Substitutions in an antibody Fv against arsenate reductase

The target is bacterial arsenate reductase (glutaredoxin): MPTIEIIHNPRCSKSRAALELLNKKGLSPEVTEYMKNPLSAAQLEQISHKLGLKPSQFVRQGEYSKLGIEIAGSEEGILKQMVEYPILIERPIVIKGDKARLGRPTESILEII

The starting antibody, with VH and VL each numbered sequentially: VH: EVQLQQSGPGLVKPSQTLSLTCAISGDSISSKRSAWNWIRQSPSRGLEWLGRTDYFELWLNDYAVSVKSRITINPDTSKNQFSLQLNSVTPEDTAVYYCAREFSEDEDDGDFLGLDVWGQGTMVTVSS VL: QAVVTQPASVSGSPGQSITISCTGTSSDVRYLDFVSWYQQHPGKAPKLIIYEVTERASGISYRFSGSKSGNTASLTISGLQAEDEANYYCSSQLSDISFGGGTKVTVL

Structure prediction before any mutation:
Amino acid sequence: MPTIEIIHNPRCSKSRAALELLNKKGLSPEVTEYMKNPLSAAQLEQISHKLGLKPSQFVRQGEYSKLGIEIAGSEEGILKQMVEYPILIERPIVIKGDKARLGRPTESILEII
Amino acid sequence: EVQLQQSGPGLVKPSQTLSLTCAISGDSISSKRSAWNWIRQSPSRGLEWLGRTDYFELWLNDYAVSVKSRITINPDTSKNQFSLQLNSVTPEDTAVYYCAREFSEDEDDGDFLGLDVWGQGTMVTVSS
Amino acid sequence: QAVVTQPASVSGSPGQSITISCTGTSSDVRYLDFVSWYQQHPGKAPKLIIYEVTERASGISYRFSGSKSGNTASLTISGLQAEDEANYYCSSQLSDISFGGGTKVTVL
């Protein structure tokens, strides 16, 4: 029985909206606050696969200027930057089994639950 | 200019419900760039965040663990205001209570950055 | 438990620079990635000075600056003035909002 997991940032309204939607459906998601407990490269690779998205397609490009760094020129480089700077990871991400969805818009998570 | 005006009684008896209201002018309670917070301050505990409500596709609530079993924050869109209800108060709930706006610079990105507009404060004493 | 701690007081003379520290209680320095600073004069509500460690809030003097290094965020007030005498609070917003205990700034 696959556990539902949410990759969550409580500072983000869309992340909180997704968690609330899962709770209102009576689901008990495992909550991973990735800013506090960072994801490994292996975890991010699995998430990329489950999303069907390359790192460049779920990186928060707008955060690079605040960090004073440039986006890497390769997908592997972007993934490494996400490991070092978790703020770069788009959120929320809802995971069920071998599938995942970005909660953007929030209702997109309904496609896999 | 965004302004927050608080109202509510300053004296509450133990075991009763503390109830305060915060009226918003210059912003909409359903703004995607704003979250609406209650904070309290006492000499013994300092500043203490109690919780927030905000609208993003649906109404959301977050409450501090210390008060989660006793607190309710309710938006009222028709009056453009939000309320605090704190049940079963004790003298340890005596404090100045503030409402405050938490702002975001991006409707789609949703991160809240700080408490940039505060109400005037309401001194609430819990005493028999 | 407190997420951040602050010294109880700091003093300086007019025209000097002072620095107020905000130290994480956990070894996880990421609690300091989202530090805000608030100024509070007696009888008044707190006022946002700095958010996201270094960003000045609207209308805040360039005499106020924020920084962090390791497990400590800092608020620096340059050109200290009498009206800077107040309590200053840092907050961490990595998860819930958590305030430090406050620092009383005295202008000598």

All structures and outcomes here are computed predictions, with no experiment behind them.

1. We begin with D to Y at VL position 96, in CDR-L3, where the aspartate has no steady contact with the target. The calculation favors the variant, and we carry it forward. The tyrosine rests against target P10, and VH R52 gains a hydrogen bond to that proline's backbone. An aromatic face probably suits the proline ring better than a short, charged side chain does.

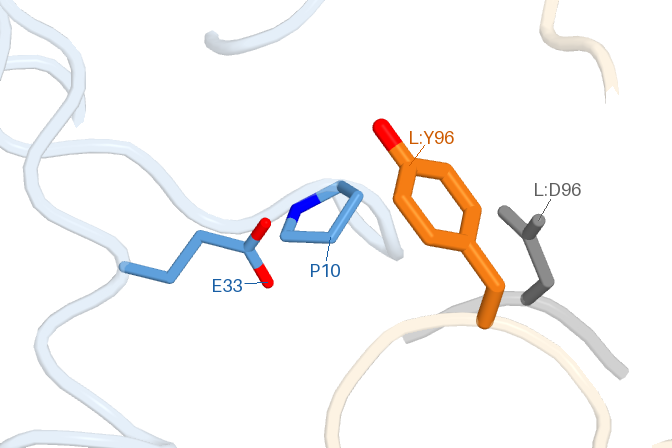
VL D to Y at position 96 beside target P10 and E33, with the old side chain gray, the new one orange and target residues blue. Dashes in these pictures mark polar contacts in a single prediction; some don't hold up in repeat predictions, and the text doesn't count them.

2. Next is Y to W at VL position 31, in CDR-L1, where the tyrosine lies against target K36. By the model, this design is less likely to bind, so tyrosine stays. No reliable pose emerges, and we can only guess that the larger ring fits poorly.

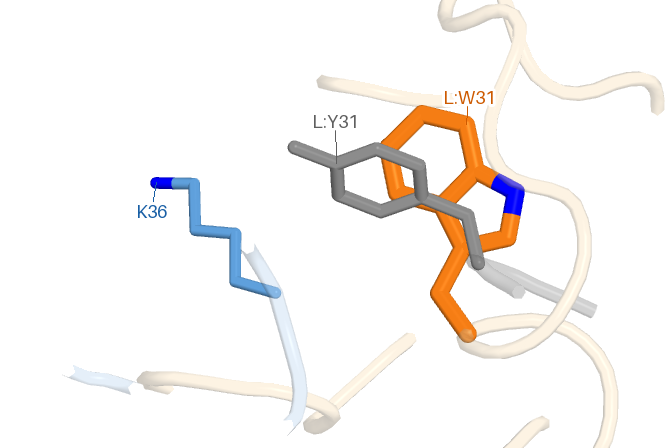
VL Y to W at position 31, with target K36.

3. This trial pairs E to D at VH position 57, in CDR-H2, with F to Y at VL position 34, in CDR-L1. The glutamate hydrogen-bonds to target T106, near target E107, while the phenylalanine touches target R11, M35 and I87. The pair is inferior by the score and is dropped. The model cannot place this antibody confidently, and either substitution could be responsible.

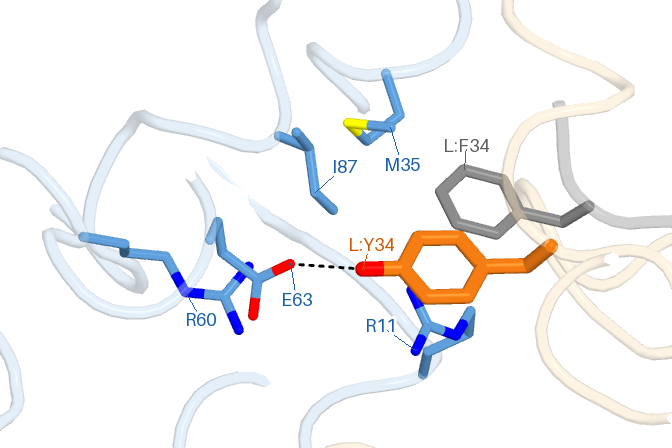
VL F to Y at position 34, with target R11, M35, R60, E63 and I87.

4. Now take L to F at VH position 58, in CDR-H2, and F to I at VH position 112, in CDR-H3. The leucine meets target helix residues A17, E20 and K24, and the phenylalanine's backbone hydrogen-bonds to target R11. The result is superior by the score, so both substitutions stay. VH F58 additionally reaches target L21, while VH I112 keeps the bond between backbones and leans on target R11. Nearby, VH G110 bonds to target S13's backbone and VH D111 pairs with target R60, although salt bridges to target K14 and R104 disappear. Fuller coverage of the helix may help, but neither substitution can take the credit alone.

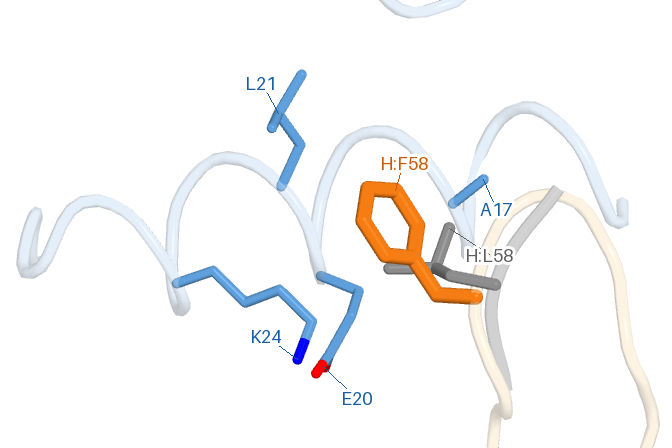
VH L to F at position 58, with target A17, E20, L21 and K24.

5. F to V at VH position 58 comes with E to V at VL position 52, in CDR-L2. The ring covers that target helix, and the glutamate forms a salt bridge with target K66. The calculation strongly disfavors the combination, and we discard it. There is no dependable pose, but valine plausibly lacks the reach needed at one site and the charge at the other.

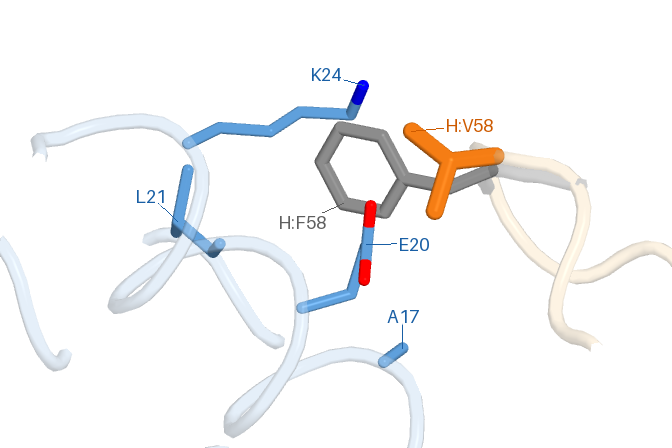
VH F to V at position 58, overlaid on the earlier pose, with target A17, E20, L21 and K24.

6. Consider E to K at VL position 55, a CDR-L2 residue with no consistent target contact. The model makes this variant far less likely to bind, so glutamate remains. The lysine sits near target K66, and VH R52 loses its bond to target P10. Repulsion between the lysines is a likely contributor.

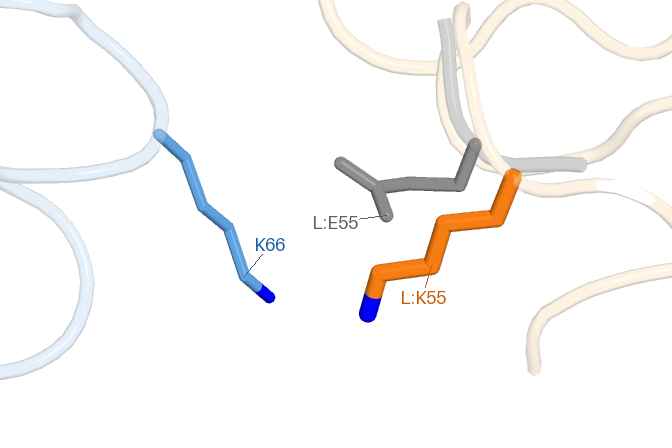
VL E to K at position 55, with target K66.

7. Here we have D to E at VH position 111, in CDR-H3, and Q to F at VL position 93, in CDR-L3. The aspartate pairs with target R60 and R91, near target E63, and the glutamine touches target R11. By the score, this is far inferior to the best design so far. The glutamate keeps both salt bridges and adds one to target R11, which the phenylalanine also touches. However, VH R52 and VL Y96 lose their contacts with target P10, and VL L94 leaves target M35. The extra bulk may displace these neighbors.

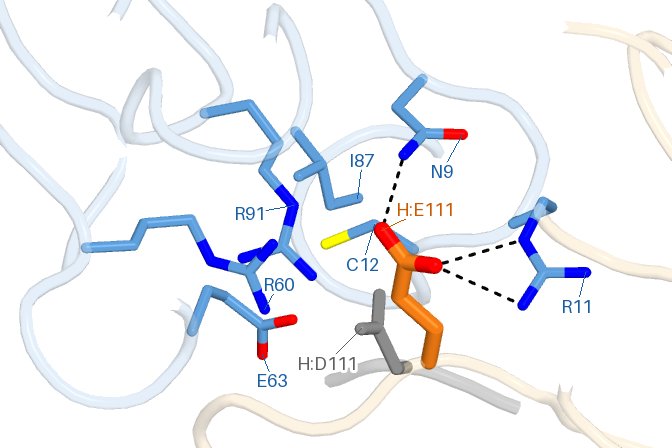
VH D to E at position 111, with target residues including R11, R60, E63 and R91.

8. This trial combines F to E at VH position 56, in CDR-H2, with E to P at VH position 107, in CDR-H3. The phenylalanine lies against target S13 and K14, while the original glutamate only grazes that lysine. The calculation favors the pair, and both are kept. VH E56 hydrogen-bonds to target S13, forms a salt bridge with target K14 and reaches target A17. The proline makes little contact, and VH D111 gains a salt bridge to target R11. An acid probably suits this positive helix end, though the proline could also help by shaping its loop.

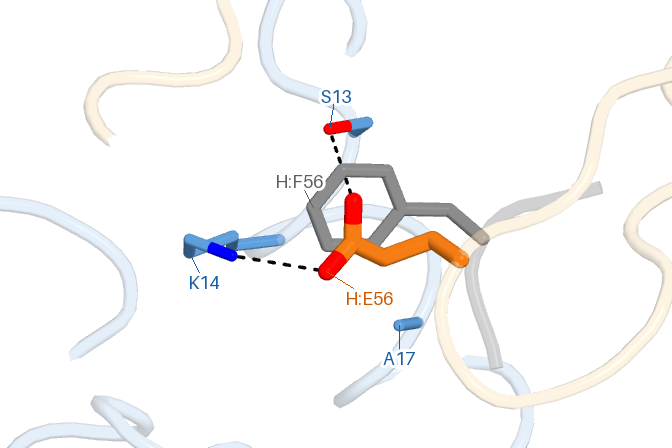
VH F to E at position 56, with target S13, K14 and A17.

9. E to Y at VH position 56 replaces the glutamate that engages target S13, K14 and A17. Binding becomes far less likely, by the model, and we keep glutamate. Tyrosine still touches target S13 and hydrogen-bonds to target K14, but that apparently cannot replace the salt bridge and the bond to serine.

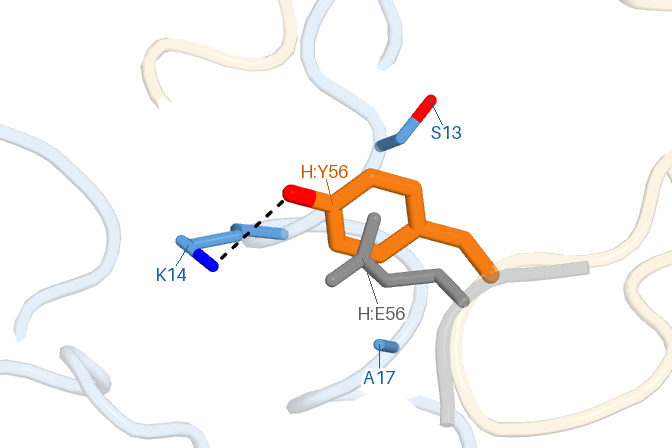
VH E to Y at position 56, with target S13, K14 and A17.

10. Next comes L to I at VH position 113, in CDR-H3, where leucine just brushes target R11. The substitution is strongly disfavored by the calculation and is dropped. Isoleucine makes no stable contact, and neighboring VH I112 loses its backbone bond to target R11. Branching closer to the main chain may distort the loop.

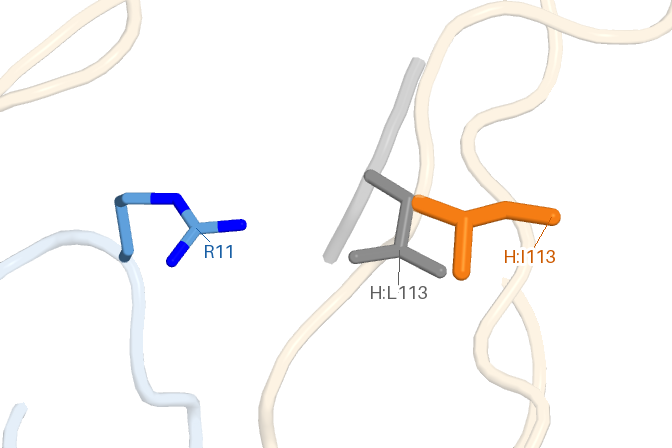
VH L to I at position 113, with target R11.

11. K to R at VH position 32, in CDR-H1, accompanies F to S at VL position 34. The lysine has no steady partner, while the ring meets target R11, M35 and I87. The score rates the pair inferior, so neither stays. Arginine approaches the like-charged target K14. Serine hydrogen-bonds to target R11 but gives up the ring's other partners, and contacts with target L21 and K66 also go. Both repulsion and lost packing could contribute.

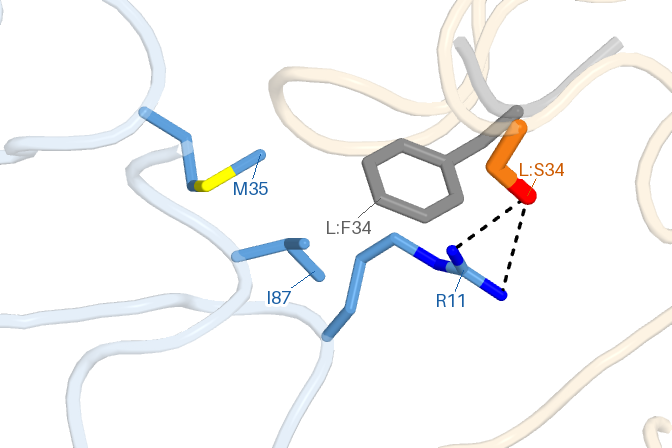
VL F to S at position 34, with target R11, M35 and I87.

12. Now E to D at VH position 57 joins F to S at VL position 34, changing the partner of target T106 and the ring against target R11, M35 and I87. This design is far inferior by the score, and we set it aside. Aspartate, presumably too short, loses the hydrogen bond yet remains near target E107. Serine retains only target R11, and VH I112 loses its backbone bond to that arginine.

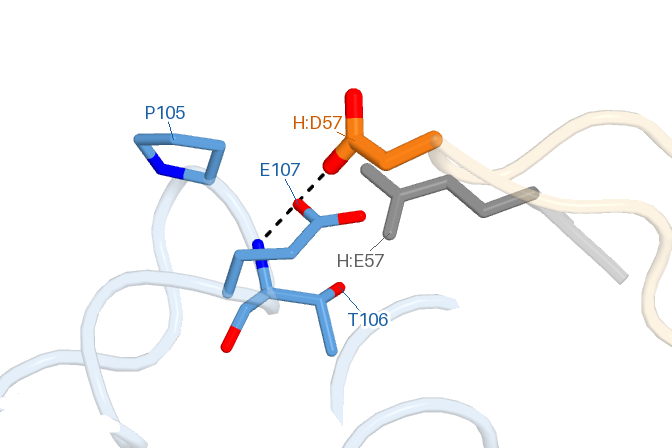
VH E to D at position 57, with target P105, T106 and E107.

13. Within VL, F to S at position 34 is paired with E to K at position 55. The ring touches target R11, M35 and I87, while the glutamate has no regular contact. The calculation disfavors this variant, leaving the best design so far unchanged. Serine hardly reaches target R11, and lysine again neighbors target K66, suggesting lost packing plus repulsion. The contacts do not explain why the setback is milder than with lysine alone in an earlier design.

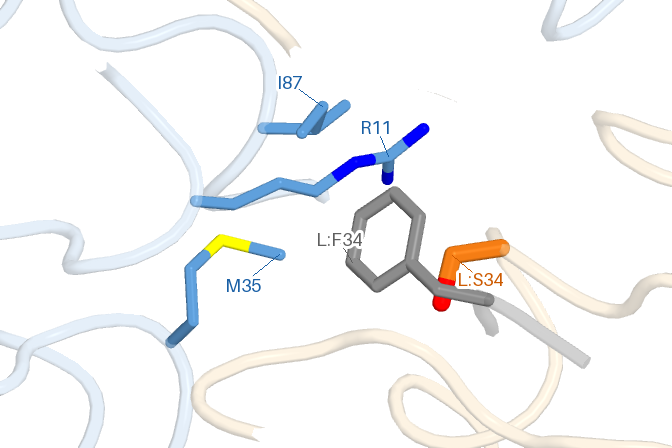
VL F to S at position 34, beside target R11, M35 and I87.

14. With E to P at VH position 56, we return to the glutamate against target S13, K14 and A17. The model finds the variant less likely to bind, and it is dropped. Proline touches only target S13. VH E57 picks up a salt bridge to target K14, perhaps compensating in part.

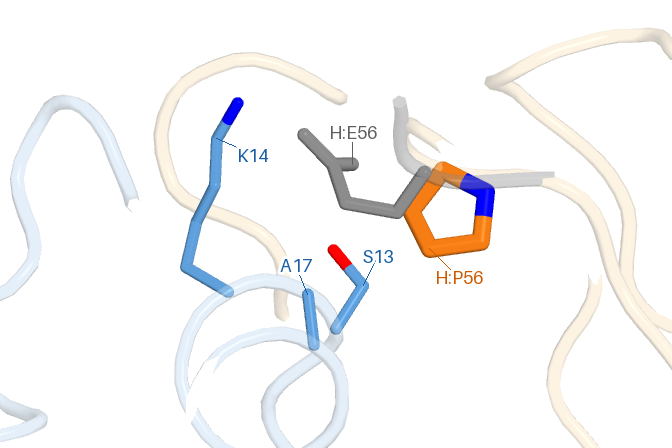
VH E to P at position 56, with target S13, K14 and A17.

15. E to R at VH position 57 reverses the charge of the residue bonded to target T106 and close to target E107. The calculation strongly disfavors it, so glutamate stays. Arginine might be expected to attract that acidic neighbor, but without a trustworthy pose the outcome remains unexplained.

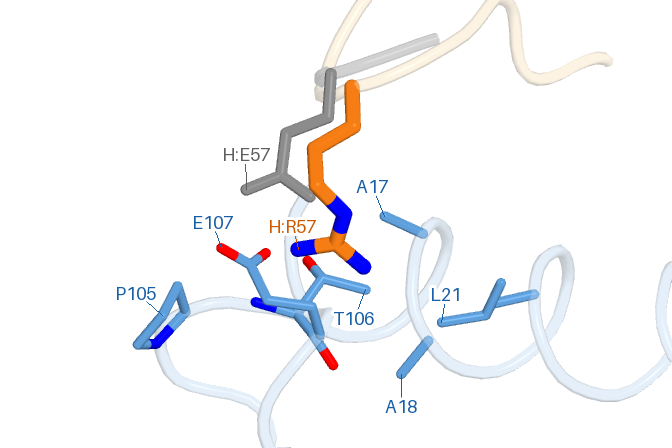
VH E to R at position 57, overlaid on the earlier pose, with target residues including P105, T106 and E107.

The best design overall comes from trial 8 and carries VL Y96 with VH E56, F58, P107 and I112. By the model, it is far more likely to bind than the start, although confidence in its predicted interface is moderate.

Its sequence is: VH: EVQLQQSGPGLVKPSQTLSLTCAISGDSISSKRSAWNWIRQSPSRGLEWLGRTDYEEFWLNDYAVSVKSRITINPDTSKNQFSLQLNSVTPEDTAVYYCAREFSEDPDDGDILGLDVWGQGTMVTVSS VL: QAVVTQPASVSGSPGQSITISCTGTSSDVRYLDFVSWYQQHPGKAPKLIIYEVTERASGISYRFSGSKSGNTASLTISGLQAEDEANYYCSSQLSYISFGGGTKVTVL

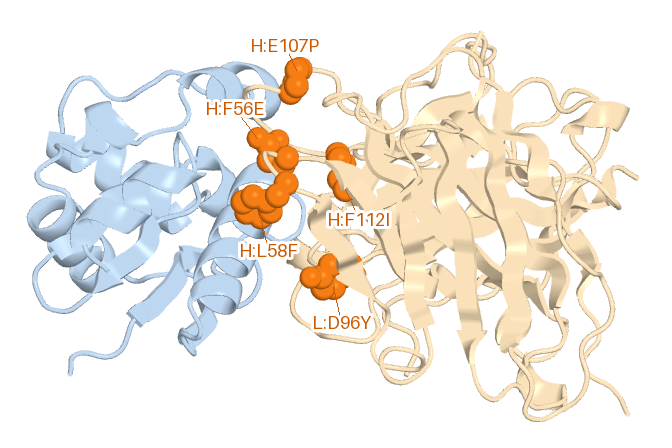
The final complex, with the target pale blue, the binder pale orange and side chains that differ from the start as orange spheres.

So what does this target want? The predictions favor acids facing its basic residues: VH E56 at target K14, VH D54 and D62 at target R16, VH D109 and D111 at target R60 and R91, and VL E52 at target R11 and K66. They also favor keeping glutamate at VH position 57, within reach of target T106.

Around these polar contacts, the favored designs place aromatic rings: VH F58 along the target helix from A17 to K24, VL F34 against target M35 and I87, and VL Y96 on target P10. They also preserve the backbone bond between VH position 112 and target R11, with leucine at VH position 113.

The predictions argue against shrinking those rings, putting positive charge near target K66 and possibly K14, or using tryptophan at VL position 31. Extra bulk around target R11 is also disfavored, even when it brings a new salt bridge.